# Mutating a helical minibinder against a Prosthecobacter SRPBCC domain

The starting design is a 63-residue minibinder with two helices, and it has no reliably predicted position on its target, a ligand-binding SRPBCC domain-containing protein from Prosthecobacter. All structures and effects here come from computation, and real binding may differ.

Target sequence: MHLREFRQSQVLPIPLEQAWAFFSNPANLNDITPPDMRFQTLGGDVSPVHPGQLIWYRLQLAPFIYRTWVTEIKHVVPGSYFLDEQRFGPYKLWHHRHSFRALSDTSTEMTDHVVYALPFWPFSEIVHALYVQPMHEKVFHYRQQELVKRFGS

Starting design: SRLRIIIEILKELIKIVKKIIKYIKENSDEGDQEAEDMITMLGTLLVILKRFLKKTEKELEQQ

Predicted complex (target, then binder):
């Protein structure tokens, strides 16, 4: 198993409370995902994040290639961070921390920190380099641009 | 040309990967996690191969 990390920060010109309210709603996270990569919610608890919450989705990886993804919300410290993990899905491990820090009364730093692994190492190294890593870069870049559109820079 | 040879190799690899995916689907039960993981990896490889084929075909058209 080869563990990989991704970390990205973005400053939003909004108060911490507003950032927390936006990101703690699972539907809002899905709305800032590229349309061709969005998870189709199939069921579960779609209320604001809370520990032990399960949400499950249909993930399309390619034409006619679908996977069920089950997210579990592990820890929630309101106004500070929450963790989601893949309980079932295409990764061997997926751990995503969403952290929030007030820089001022009108400015918040939001940080995404993902730790993940693919199944079938070392074969998965090729798939990671040519597909998974570029896909993550596209998703998080799209998210960054969508947040600028919604909240400014 | 070398591009035509590469295109034919890519087309054959795509056919092979598709047959393997079909075989796994026909010989595994729904919810078999190892089969689902294998189909996911092979499906992702199929996307990579199709993208490379399309790129190579465009290069050939530009010659």

Each step mutates the template, meaning the best design so far, and is compared with it.

## Binder positions 37 and 45

With D37E, the predicted affinity of the binder for the target falls. The mutation lengthens an acidic side chain on helix 2 while keeping its charge. Neither version settles into a dependable pose, so there are no contacts to explain the decline. The starting design remains the template.

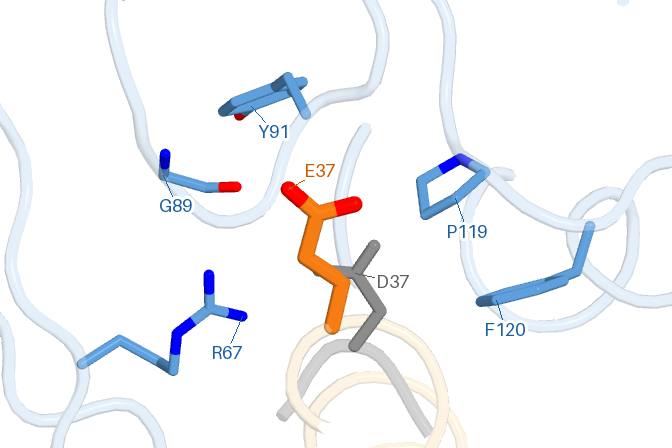
D37E near target R67, G89, Y91, P119 and F120, with the old side chain in gray, the new one in orange and target residues in blue. Throughout, dashed lines are the polar contacts of just the one model drawn; the text goes by what most predictions agree on, which may be fewer bonds.

For predicted binding, the pair D37Q and L45F is beneficial, and the binder now takes up a defined position. The neutral amide of Q37 hydrogen-bonds to the backbone of target G89 and Y91, and the side chain rests against target P90, P119 and F120, all loop residues. Further along helix 2, F45 meets the ring of F123 on a target helix. Either the polar anchor or the aromatic contact could be responsible, since they arrive together. This design becomes the template.

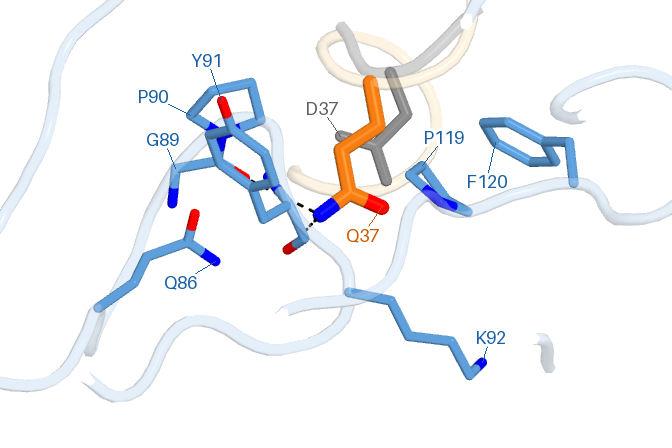
D37Q with target Q86, G89, P90, Y91, K92, P119 and F120.

## Around target F88, F123 and Y131

Consider Q33V with R51F, which tends to worsen modelled binding greatly. In the template, binder Q33 lies against target F88 and hydrogen-bonds to the backbone of target G89, while binder R51 leans on target Y131. Valine has no side-chain group for that bond, and phenylalanine replaces a flexible, charged chain with a rigid ring. The pose becomes uncertain, though neither mutation can be blamed alone. Both are dropped.

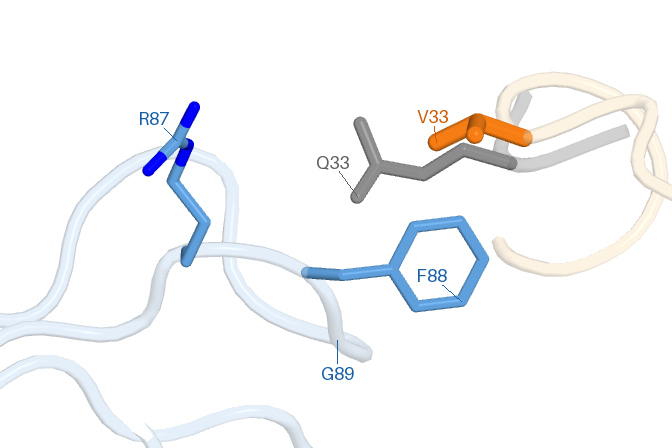
Q33V laid onto the earlier design's pose, beside target R87, F88 and G89.

What T44R is predicted to do to binding is weaken it sharply. Binder T44 sits against target V127 and Y131, and with arginine there the binder has no trustworthy placement. A long, charged side chain is probably hard to accommodate on this largely nonpolar surface. The template keeps T44.

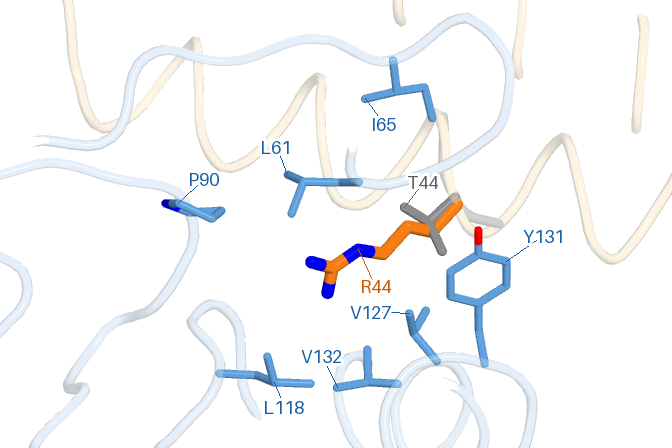
T44R laid onto the earlier design's pose, among target L61, I65, P90, L118, V127, Y131 and V132.

If L3Y is applied to the binder, binding is expected to stay about flat. Neither leucine nor tyrosine at this helix 1 position makes lasting contact with the target. Elsewhere, binder V47 loses its contact with target P63 at no evident cost. The mutation is not kept.

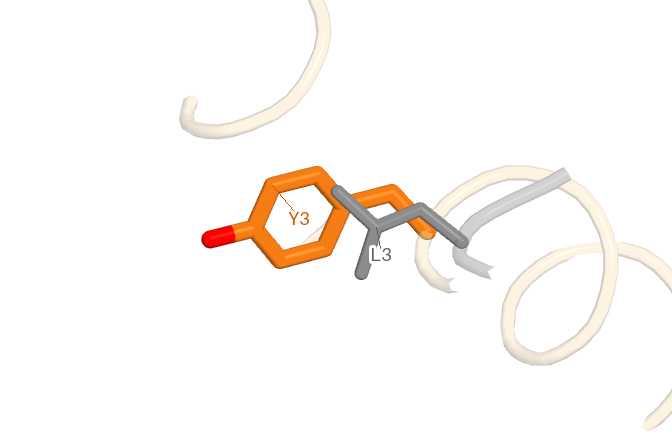
L3Y, with no target residue close enough to be drawn.

With F45W, computed affinity falls steeply. Binder F45 rests on target F123, whereas the tryptophan variant cannot be placed with confidence. The larger indole may not fit where a phenyl ring does, which suggests that being aromatic is not enough here. F45 stays.

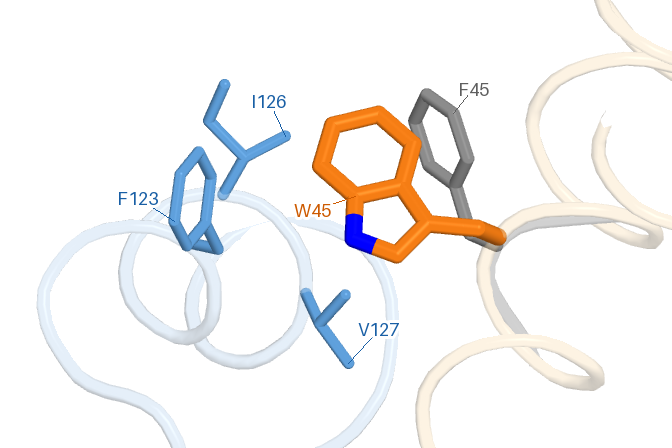
F45W beside target F123, I126 and V127.

For modelled binding, T44L is highly beneficial. Leucine touches the same target residues as threonine, V127 and Y131, but offers more hydrocarbon surface and has no hydroxyl to bury. Its neighbours also engage: binder L42 gains target F123, F45 gains target I126, and V47 exchanges target P63 for Y131. The inference is that a nonpolar side chain at 44 seats this stretch of helix 2 more snugly, in keeping with the poor result for arginine. T44L joins the template.

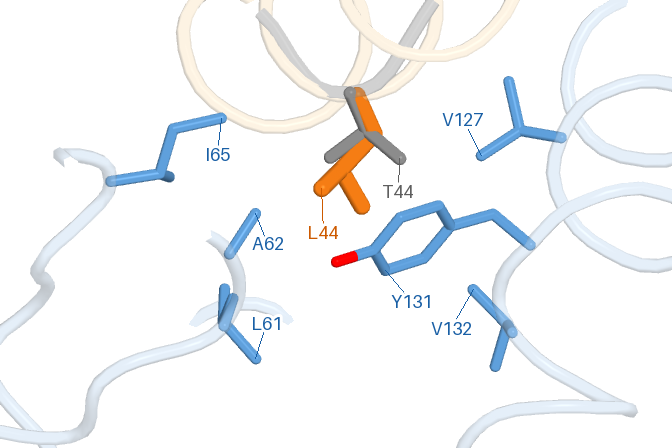
T44L among target L61, A62, I65, V127, Y131 and V132.

## The target's loops and nearby strands

Consider Q37D with L44I, which tends to leave predicted binding alone. Binder I44 keeps leucine's contacts with target V127 and Y131. Binder D37 gives up the backbone hydrogen bonds to target G89 and Y91 and the contact with P90, but stays against P119 and F120 and forms a salt bridge with target R67. That bridge may compensate for the lost bonds, although the pairing hides the individual effects. The starting aspartate is evidently compatible with a defined pose in this setting. The template retains Q37 and L44.

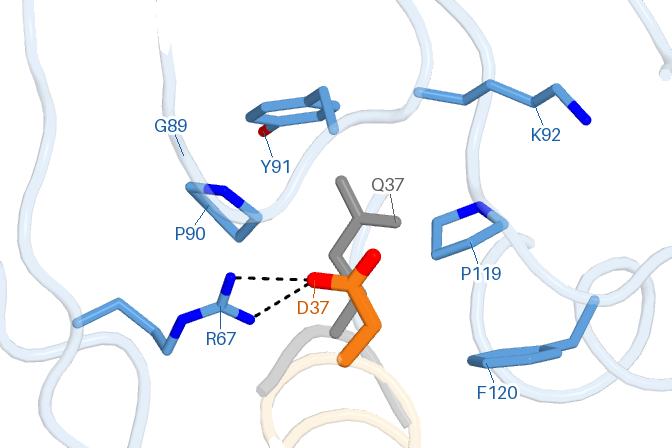
Q37D with target R67, G89, P90, Y91, K92, P119 and F120.

What E34R does to computed binding is strengthen it. Binder residue 34 lies against target F120 both before and after, so the contacts alone do not explain the gain. Arginine can pair its positive charge with the face of an aromatic ring, which glutamate cannot, and this is one possible reason. R34 is carried into the template.

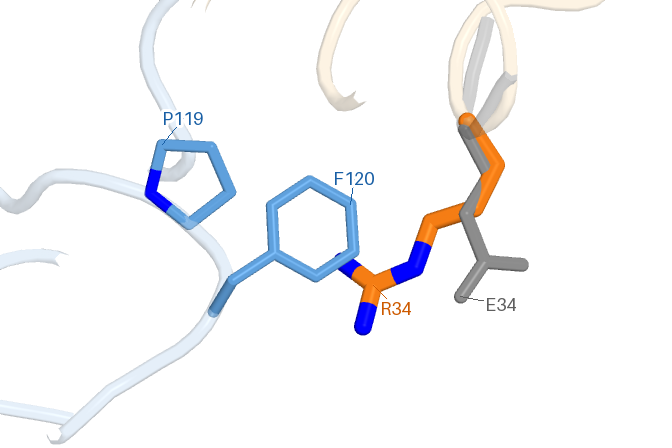
E34R beside target P119 and F120.

If Q33E and G43Q are applied, predicted binding stays roughly level. Binder E33 preserves the contacts of glutamine with target F88 and the G89 backbone. Binder G43 only grazes target I65, whereas Q43 lies against it and hydrogen-bonds to target R67. The added contacts bring no net gain, perhaps because ordering a flexible polar side chain costs about as much as it returns. Neither mutation is kept.

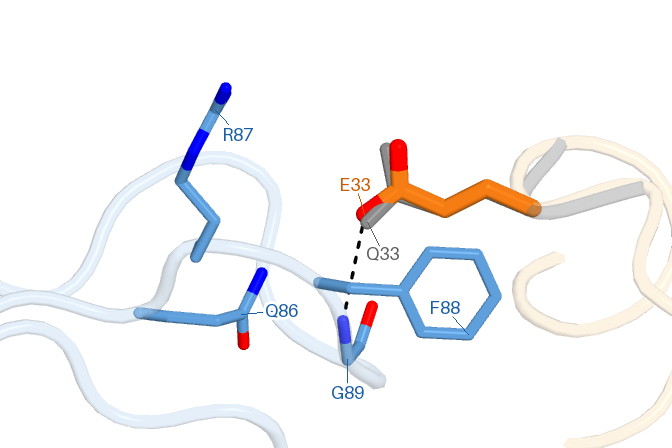
Q33E with target Q86, R87, F88 and G89.

## Along the target's helical surface

With L42K, modelled affinity falls. Binder L42 helps cover target F123, but lysine makes no consistent contact with the target. Its charged tip probably prefers solvent, leaving the ring less well covered. L42 remains in the template.

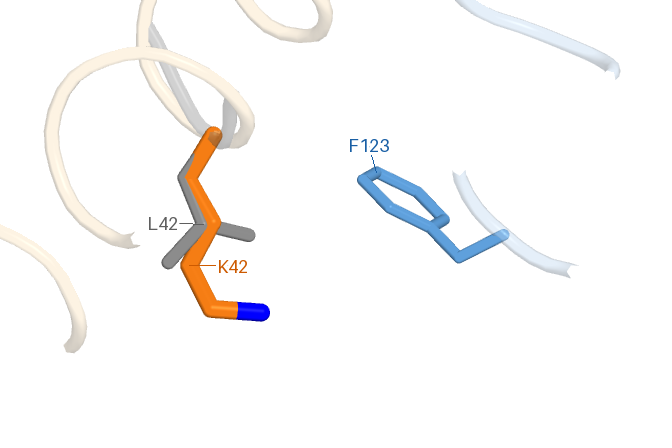
L42K beside target F123.

For predicted binding, I48K is strongly detrimental. Lysine still reaches target L130 and Y131, as isoleucine does, but brings a charge to a hydrophobic patch. The effects spread: binder F45 gains target L130, while M41 loses target L118 and R51 loses target Y131. Helix 2 seems to adjust around the lysine, so keeping the same partners need not mean keeping the same fit. The template retains I48.

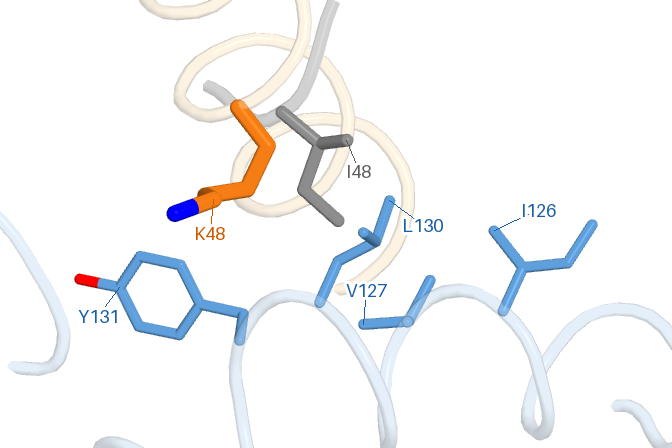
I48K with target I126, V127, L130 and Y131.

## Interface edges, position 45 and helix 1

Consider R2I with I39V, which tends to leave computed binding much as it is. Binder position 2, on helix 1, has no persistent target contact with either side chain. Binder position 39 only brushes target R67 as isoleucine or valine, so trimming a methyl group presumably removes little. Neither mutation is adopted.

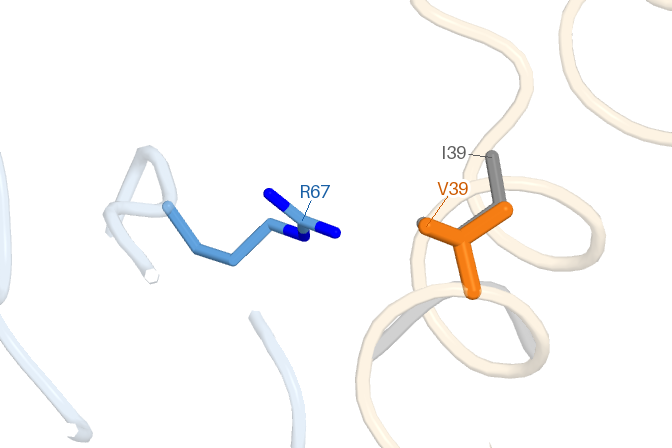
I39V beside target R67.

What V17T and Q33E do to predicted binding is leave it about as is. Binder residue 17 stays out of regular contact with the target, and E33 again holds target F88 and the G89 backbone. Both pairings that include Q33E thus suggest that the position accepts an acid as well as an amide of the same length. The template is unchanged.

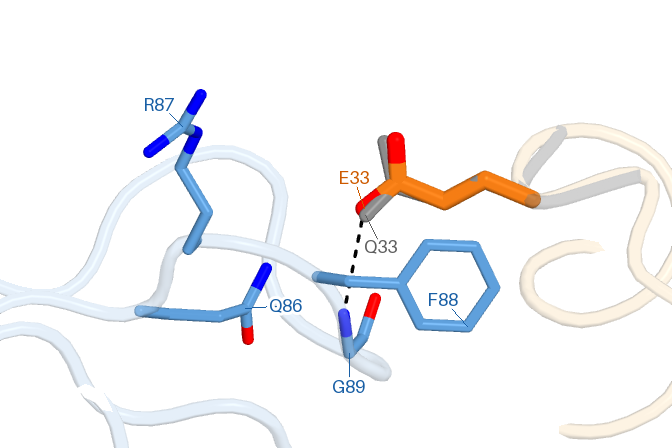
Q33E next to target Q86, R87, F88 and G89.

If E36L and F45D are applied, binding is expected to go down sharply. Binder E36 only skims target R67 and F88, while F45 lies against target F123 and I126. The variant has no reliable pose. Replacing that ring with a short, charged side chain is the likelier cause, but E36L may contribute. Both are discarded.

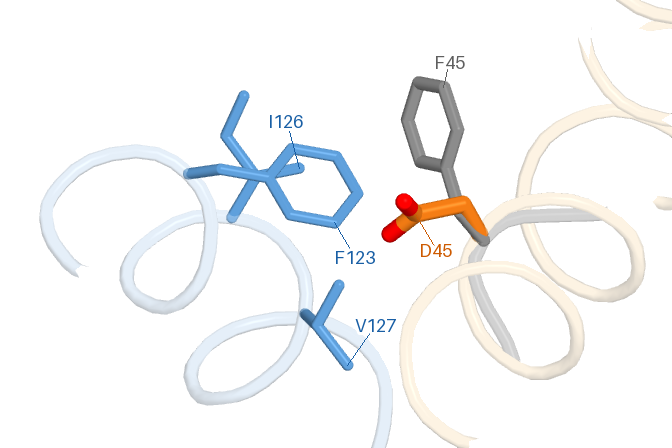
F45D laid onto the earlier design's pose, beside target F123, I126 and V127.

With F45Y, predicted affinity falls a long way. Binder Y45 hydrogen-bonds to the backbone of target F123 and touches I126 and V127, but no longer packs against F123 as phenylalanine does. Binder L42 also loses target F123, and M41 loses target L118. The added hydroxyl seems to gain a bond at the expense of the surrounding fit. Together with the tryptophan result, this suggests little tolerance for anything larger or more polar than phenylalanine. F45 is retained.

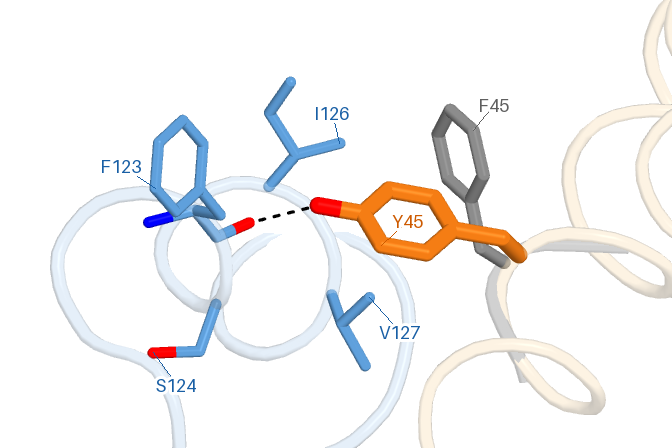
F45Y with target F123, S124, I126 and V127.

For modelled binding, I14R is about neutral. This helix 1 position has no sustained target contact before or after, which probably explains why so large a chemical change matters so little. The template keeps I14.

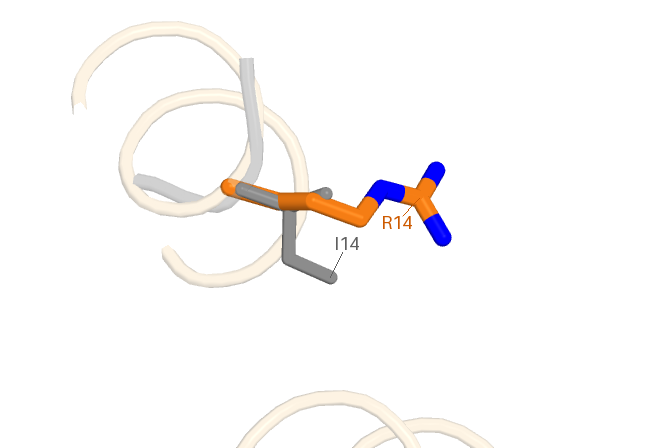
I14R, with no target residue near enough to be drawn.

Consider E26R, which tends to leave predicted binding where it is. The charge reversal is also on helix 1, and neither side chain engages the target steadily. The mutation is not carried forward.

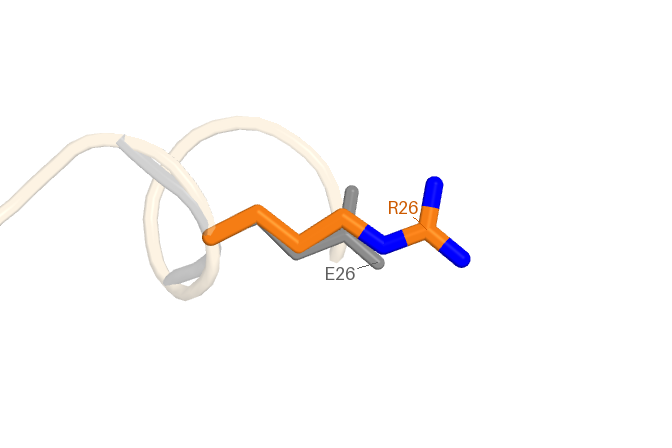
E26R, with no target residue within drawing range.

## What this target wants

The best design overall carries E34R, D37Q, T44L and L45F. It is predicted to bind far better than the starting design, with a confidently modelled interface.

Final design: SRLRIIIEILKELIKIVKKIIKYIKENSDEGDQRAEQMITMLGLFLVILKRFLKKTEKELEQQ

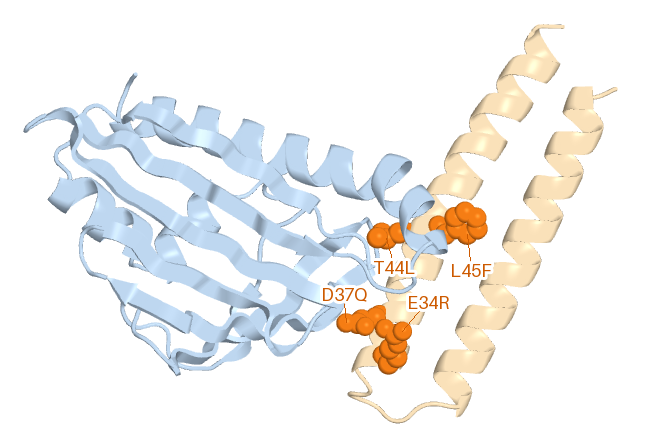
The final complex, with the target in pale blue, the binder in pale orange and side chains that differ from the start as orange spheres.

The predictions favor a nonpolar face on helix 2, laid along the target's helical surface. Binder M41 spans target L118, P119, F123, S124 and V127. Binder L42 and F45 cover target F123, with F45 also reaching I126. Binder L44, V47, I48 and R51 gather around target Y131, and I48 and F52 meet target L130. Phenylalanine is favored at 45, with aliphatic side chains at 42, 44 and 48. Leucine at 44 gives the largest gain from a single mutation, and isoleucine appears tolerated there.

Toward the target's loops and strands, the predictions favor polar side chains that can also pack. Glutamine or glutamate at binder position 33 meets target F88 and the G89 backbone, and arginine at 34 joins M38 against target F120. Glutamine at 37 bonds to the target's loop backbone, though aspartate paired with target R67 may also serve. Binder T40 adds a hydrogen bond to that arginine.

The predictions disfavor positive charge at binder positions 42, 44 and 48, and tryptophan, tyrosine or probably aspartate at 45. The helix 1 mutations tried make little difference, and an added hydrogen bond does not appear to repay the loss of close hydrophobic packing.